Mutations in a minibinder against a DUF2796 domain-containing protein

The target was a DUF2796 domain-containing protein from Pseudomonadaceae.

Target sequence: MCYRLLALLLLLQLSITQAHASHEHASLGAHEHGAATLNVVLEDRTLEVELETPAMNLVGFEHAATSAADKARVVQVKERLRDPVALFGVPVAAGCRATATKLDGALLEEEGPVHEDEHEDAAEEHGHSDIQARYKLVCQHPESLTALDLTRFFELFPDTHKVSVQSIGPSGQHGFEATPGNPQLAL

Starting binder sequence: MKELEKQLKIINELLNILKESEKEAMKNAKGDKDESIIEAIYFKLAFQLYQARSQVKEEMKKQ

A model of the two together, with the target as the first chain:
């Protein structure tokens, strides 16, 4: 039952996407170095955040993490990504806590027991060296969630020069480009 | 305006169905990778519905 409902929703999504996705975003065969995407939804008491970025913007390289220095950098990036309240400057007054954190990316999943027959062919063949981070936060005072602040994000990830933000909240949908010089975004 | 209100109602119903479907899918998830795939799919679907809802609300303002 749920998979048939999911299939119907996926078909609807594809139709809506084709009807509304008349403009091509920069995903056509090129990573824009230094650029990331942030999707933010505030609904009721739930803040959902999705970061999508080339791995280079966070780790500073595009190759597999083979050296000790590369592996230590990956660990550091993972640790930095596990604190969305600090990372995205979520107002303390909102009383938000993370209830789900999912980090995805081939570079983040590297570990010692890699089989010889498993290469990162998809990443090498198609340039899929991306990191996705998804967060769900529950907030005690969502009325205090009037803005987010990416100052800490840019300090921690200096290879990220701009973040294209789409936010959806009680005041509507907003598109916004955050930079180190203009790091705040309205909700 | 009646058409826009109907669209708004349908989108809200779809958002509720999507949330319940995600809960059911999570009950059957087999580990962190499975959960991550489920969350990725449902976030993308919900985000598009929220965008559509915002567009409907914007059109209702022009009424």
């Amino acid at each position: 039952m749920c998979y048939r409902l999911l299939a119907l929703l996926l078909l609807l999504q594809l139709s809506i996407t084709q009807a509304h996705a008349s403009h091509e975003h920069a995903s056509l065969g090129a990573h824009e170095h230094g650029a990331a995407t942030l999707n933010v939804v505030l609904e009721d008491r739930t803040l959902e955040v999705e970061l999508e970025t080339p791995a280079m913007n966070l780790v500073g390289f595009e190759h597999a993490a083979t050296s000790a220095a590369d592996k230590a950098r990956v660990v550091q990036v993972k640790e930095r990504l596990r604190d969305p309240v600090a990372l995205f400057g979520v107002p303390v007054a909102a009383g938000c806590r993370a209830t789900a954190t999912k980090l995805d990316g081939a570079l983040l999943e590297e570990e010692g027991p890699v089989h010889e027959d498993e290469h990162e062919d998809a990443a090498e063949e198609h340039g899929h060296s991306d990191i996705q981070a998804r967060y769900k936060l529950v907030c005690q005072h969502p009325e205090s969630l009037t803005a987010l602040d990416l100052t800490r994000f840019f300090e921690l990830f200096p290879d990220t020069h701009k973040v294209s933000v789409q936010s959806i909240g009680p005041s509507g949908q907003h598109g916004f480009e955050a930079t180190p010089g203009n790091p705040q975004l309205a909700l | 305006m009646k058409e826009l209100e109907k669209q708004l109602k349908i989108i809200n119903e779809l958002l509720n169905i999507l949330k319940e479907s995600e809960k059911e899918a999570m009950k059957n998830a087999k580990g962190d990778k499975d959960e991550s795939i489920i969350e990725a799919i449902y976030f993308k679907l919900a985000f598009q519905l929220y965008q559509a809802r915002s567009q409907v609300k914007e059109e209702m303002k022009k009424q």

All structures and effects on binding described here were predicted by computation, and none was measured in a laboratory.

The first variant changed Glu24 to Pro in the binder's first helix, and the calculation rated it level with the starting design. Neither residue held a steady contact with the target, although the pose shifted. The starting design remained the template, the best design so far and the basis for the next variant.

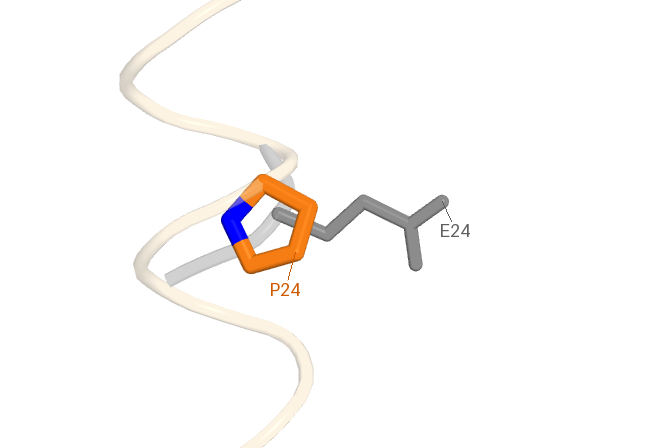
Glu24 to Pro, with the old binder overlaid on the new pose, the old side chain gray and the new one orange; target residues, blue in close-ups, are too distant to appear here. In every panel, a dashed line is a polar contact in that particular model; the text follows the consensus of the predictions, so the two can differ.

Leu18 to Arg in the first helix, with Gln48 to His in the second, was disfavored by the calculation. Position 18 had no lasting contact before or after, while His48 came to rest against target Gln18. That added contact did not explain the decline.

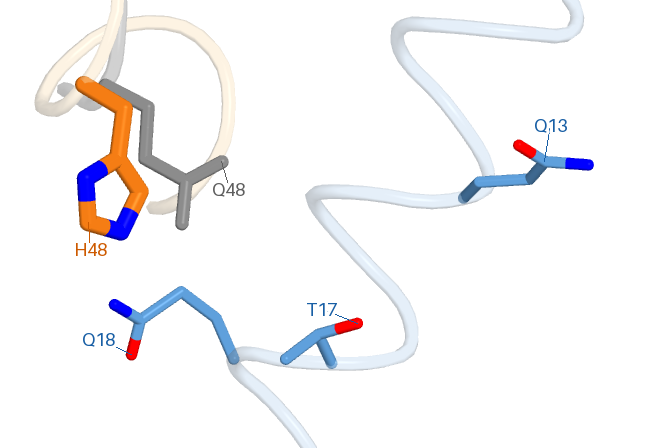
Gln48 to His, with target Gln13, Thr17 and Gln18.

Phe43 to Met and Arg53 to Asn, both in the second helix, made the design far less likely to bind, by the model. Phe43 had lain against Asn39, Glu48 and Glu50 on the target's strands, whereas methionine met target Arg134 and Lys136 in a shifted pose. Asn53 gave up the arginine's salt bridge to target Glu43. Binder Glu35 also lost its bridge to target Lys102, while binder Glu39 gained one to target Arg134. Removal of the aromatic ring, the positive charge or both could have been responsible.

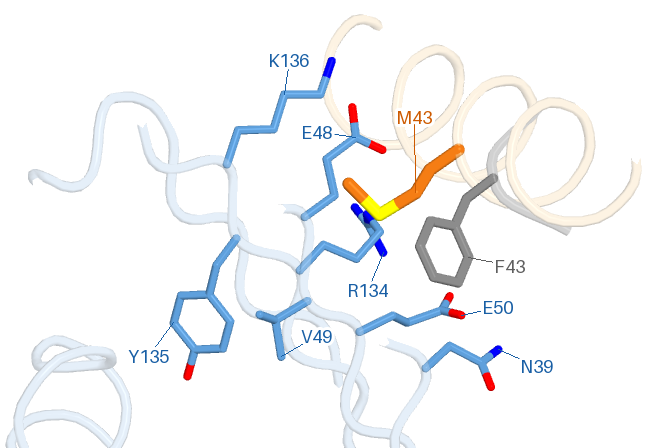
Phe43 to Met, with target Asn39, Glu48, Glu50, Arg134 and Lys136 among the residues drawn.

Leu45 to Thr and Arg53 to His, also in the second helix, were together strongly disfavored. Position 45 had no steady partner in either form. Histidine, shorter than arginine and mostly uncharged, lost the salt bridge to target Glu43. The binder moved, and that glutamate instead paired with binder Lys19 and accepted a hydrogen bond from binder Tyr50. This second large setback suggested that the bridge from position 53 mattered, though neither variant isolated it.

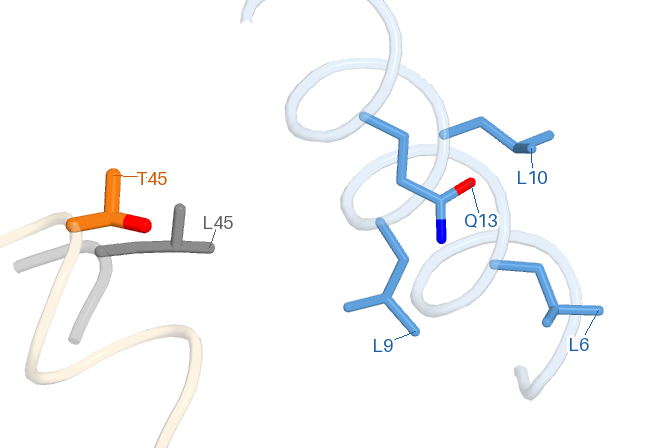
Leu45 to Thr, with target Leu6, Leu9, Leu10 and Gln13.

With Ser36 to Leu and Ser54 to Leu in the second helix, the model found binding less likely. Ser36 had hydrogen-bonded to target Asp104 and Arg134, the latter through a backbone bond as well. Leu36 instead leaned on target Lys102 and Asp104, and in the altered pose binder Ala40 no longer packed against target Arg134. Leu54 pressed against target Ile168, Gly172 and Gln173, which serine had only grazed. The effects of the two mutations could not be separated.

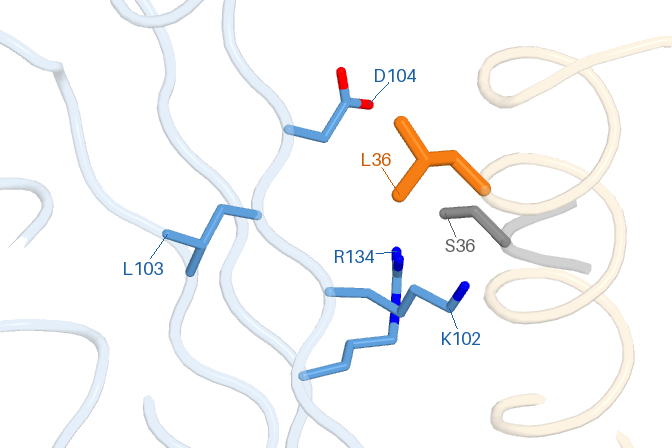
Ser36 to Leu, with target Lys102, Leu103, Asp104 and Arg134.

Lys19 to Asn in the first helix and Lys44 to Thr in the second left the prediction essentially unchanged. Neither position engaged the target steadily before or after. A shift in pose removed the backbone hydrogen bond between binder Ser36 and target Arg134 at no evident net cost, and the template was kept.

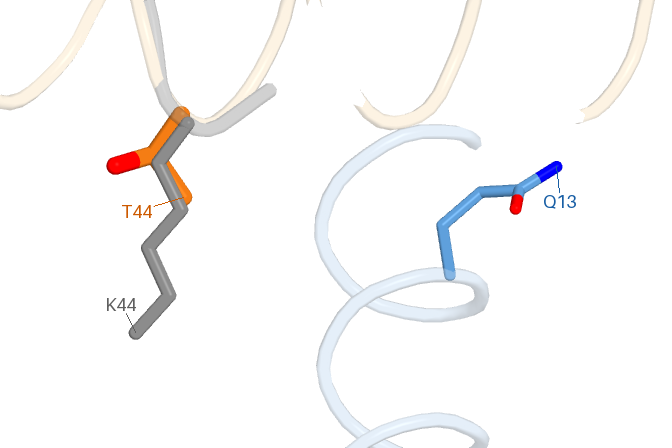
Lys44 to Thr, with target Gln13.

Tyr50 to His, made alone in the second helix, was disfavored by the calculation. Both rings lay against target Val41, Glu43 and Ile168, and histidine added a hydrogen bond to that glutamate as the pose moved. The larger tyrosine ring probably covered the nonpolar valine and isoleucine better, an advantage the new bond did not replace.

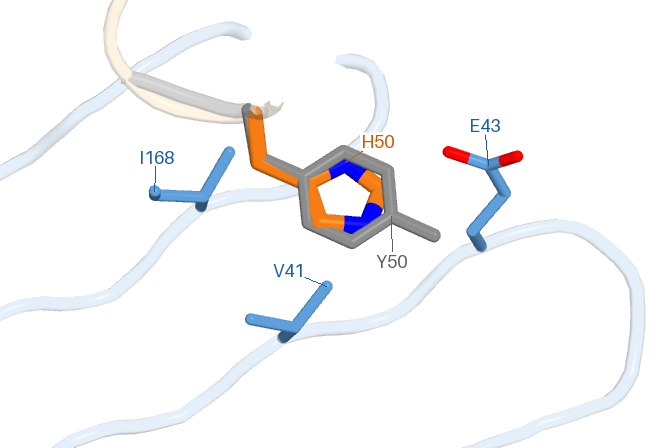
Tyr50 to His, with target Val41, Glu43 and Ile168.

Glu5 to Ile in the first helix, with Ser36 to Ile, was favored by the calculation and became the template. Position 5 made no steady contact in either form. Ile36 exchanged the serine's hydrogen bonds for packing against target Lys102 and Asp104, the pose shifted, and binder Ala40 eased away from target Arg134. Leu36 had done much the same in a disfavored variant, so these contacts did not explain the gain. The difference could have come from isoleucine's shape or from the accompanying mutation in either variant.

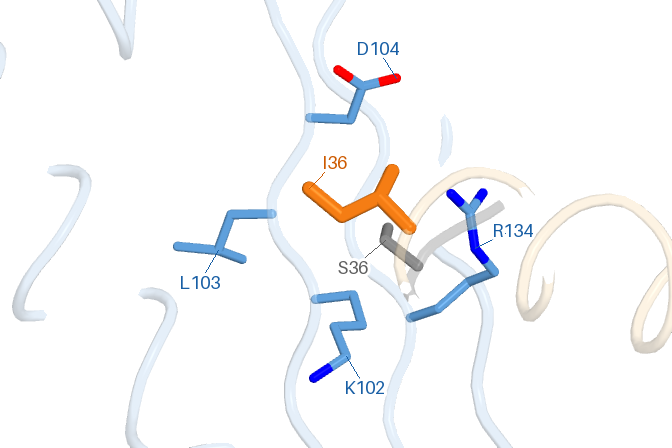
Ser36 to Ile, with target Lys102, Leu103, Asp104 and Arg134.

On this template, Glu39 to Ser in the second helix made binding more likely, by the model. Glutamate had rested against target Lys102 and Arg134; serine kept the lysine contact and hydrogen-bonded to the arginine. In the adjusted pose, binder Ile36 left target Lys102 but gained a backbone hydrogen bond to target Arg134, and binder Phe43 reached target Val49. Although an acid might seem the natural partner for these basic residues, a small hydroxyl side chain apparently let the helix sit better. This variant became the template.

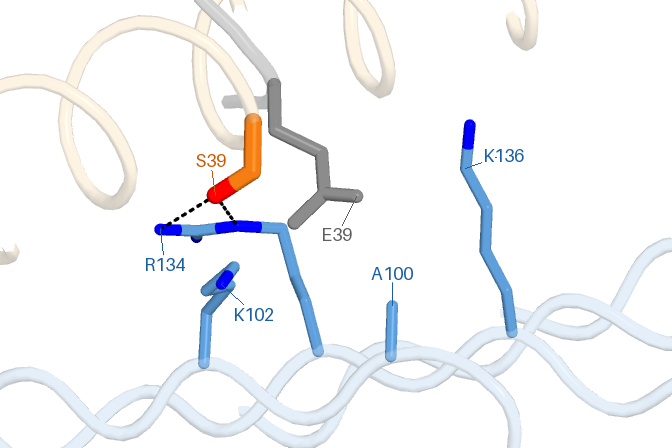
Glu39 to Ser, with target Ala100, Lys102, Arg134 and Lys136.

Phe47 to Arg, in the middle of the second helix, was heavily disfavored. The phenyl ring had covered target Asn39, Val41, Gln166 and Ile168. The variant could not be placed reliably on the target, so the arginine's contacts were unknown. A flexible, charged side chain was presumably a poor match for the valine and isoleucine in this patch.

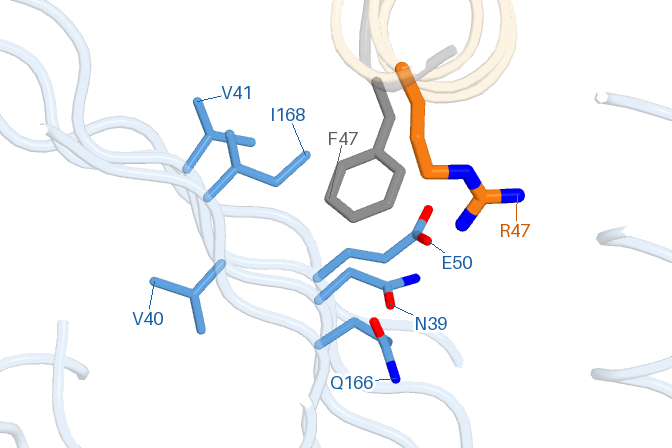
Phe47 to Arg, overlaid on the template's pose, with target Asn39, Val40, Val41, Glu50, Gln166 and Ile168.

The variant carrying Glu35 to Asp and Phe47 to Trp was less likely to bind, by the model. Asp35, early in the second helix, preserved the packing and salt bridge with target Lys102, and Trp47 touched the same residues as phenylalanine. The pose nevertheless moved, and binder Phe43 lost target Val49. Either the bulkier ring or the shorter acid may have disturbed the fit.

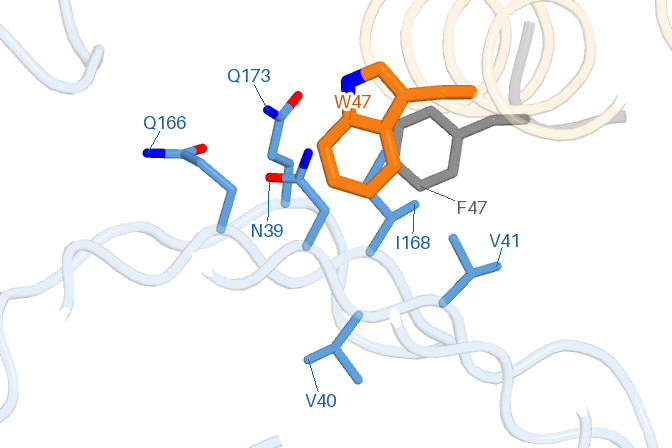
Phe47 to Trp, with target Asn39, Val40, Val41, Gln166, Ile168 and Gln173.

Glu35 to Ser was neither favored nor disfavored, and the template stood. With a shift in pose, a hydrogen bond to target Lys102 replaced the packing and salt bridge. A neutral polar partner therefore seemed sufficient for this lysine.

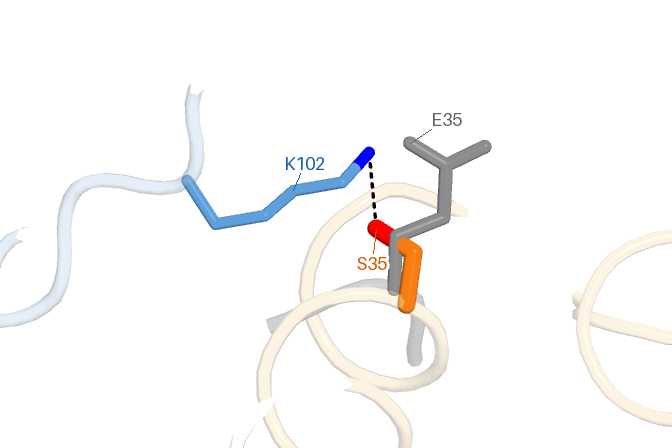
Glu35 to Ser, with target Lys102.

Lys33 to Ala and Ala52 to Leu, both in the second helix, made no appreciable difference to the calculation and were not retained. The pose moved, but Lys33 had only brushed target Glu109, and Ala33, Ala52 and Leu52 all lacked steady contacts.

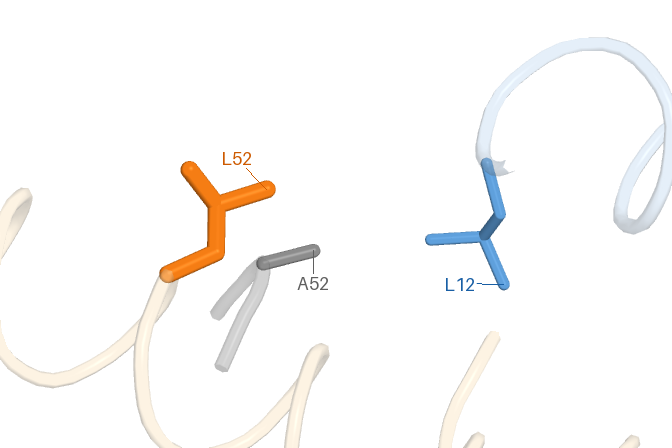
Ala52 to Leu, with target Leu12.

After Glu3 to Ser, the design was about as likely to bind as the template, by the model. This first-helix position formed no lasting contact with either side chain, despite a change of pose, and the mutation was not carried forward.

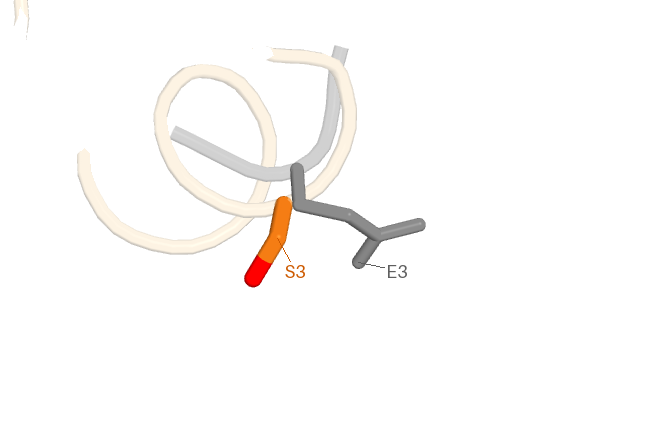
Glu3 to Ser, with the old binder overlaid on the new pose and no target residue near enough to draw.

Ile36 to Gly combined with Tyr50 to His was disfavored. Glycine kept the backbone hydrogen bond to target Arg134 but had no side chain to lay against target Asp104, while binder Ser39 gained packing against that arginine. His50 still met target Val41, Glu43 and Ile168, this time without a hydrogen bond. Because histidine had already been disfavored alone, the decline could not be assigned to glycine, despite its general tendency to destabilize helices.

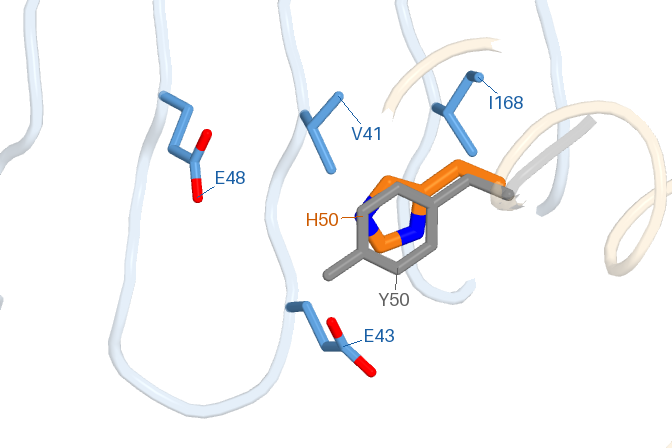
Tyr50 to His, with target Val41, Glu43, Glu48 and Ile168.

Ala40 to Glu and Arg53 to Lys, in the second helix, came out even with the template in the calculation and were not adopted. Lysine preserved the salt bridge to target Glu43, consistent with a preference for positive charge at position 53. Glu40 settled against target Arg134, which alanine had scarcely reached, and in the shifted pose binder Lys44 formed salt bridges with target Glu50 and Glu52. These extra contacts brought no net predicted gain.

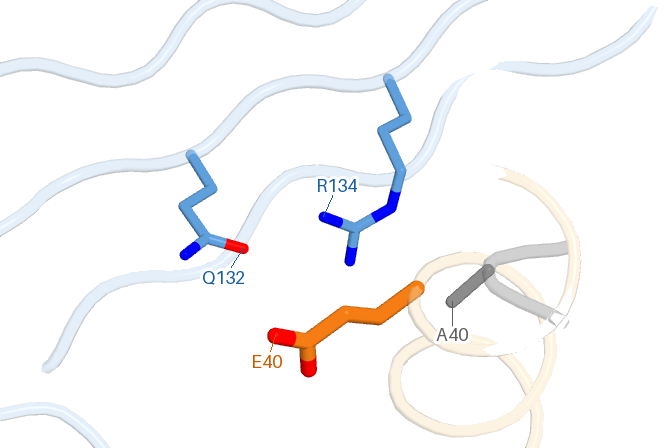
Ala40 to Glu, with target Gln132 and Arg134.

The best design overall carried Glu5 to Ile, Ser36 to Ile and Glu39 to Ser. By the model, it was far more likely to bind than the starting design, and its interface was predicted with confidence.

Final binder sequence: MKELIKQLKIINELLNILKESEKEAMKNAKGDKDEIIISAIYFKLAFQLYQARSQVKEEMKKQ

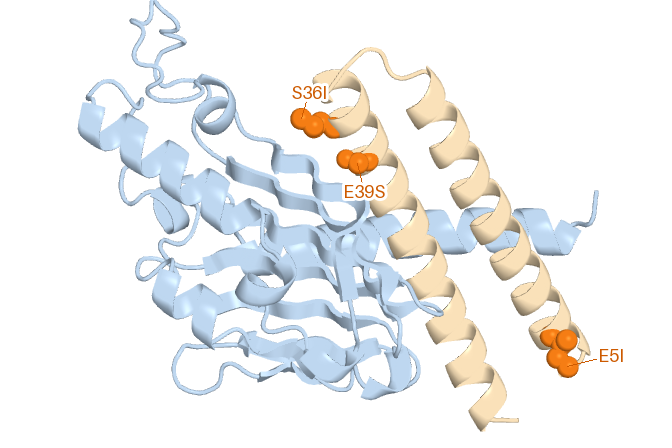
The final complex, with the target pale blue, the binder pale orange, and binder Ile5, Ile36 and Ser39 as orange spheres.

Taken together, the predictions favored a helix presenting a row of aromatic rings to the target's strands. Binder Phe47 and Tyr50 covered target Val41 and Ile168, with binder Gln51 also against that isoleucine, while binder Phe43 lay across target Asn39, Glu48, Val49, Glu50 and Arg134. Arginine at binder position 47 and histidine at 50 were the clearest choices to avoid. Tryptophan at 47 and methionine at 43 were disfavored only in company with other mutations.

Around the rings, the predictions favored a long, positive side chain, arginine or lysine, at binder position 53 opposite target Glu43; variants with asparagine or histidine there fared far worse. Near target Lys102 and Arg134, they preferred a small serine to glutamate at binder position 39 and accepted glutamate or serine at 35. Isoleucine at 36, against target Asp104, was favored jointly with binder Ile5. Binder Glu22 paired with target Lys136 but was never varied. Added hydrogen bonds or salt bridges did not by themselves ensure better predicted binding, and the favored variants all kept the aromatic row and the positive charge at its end.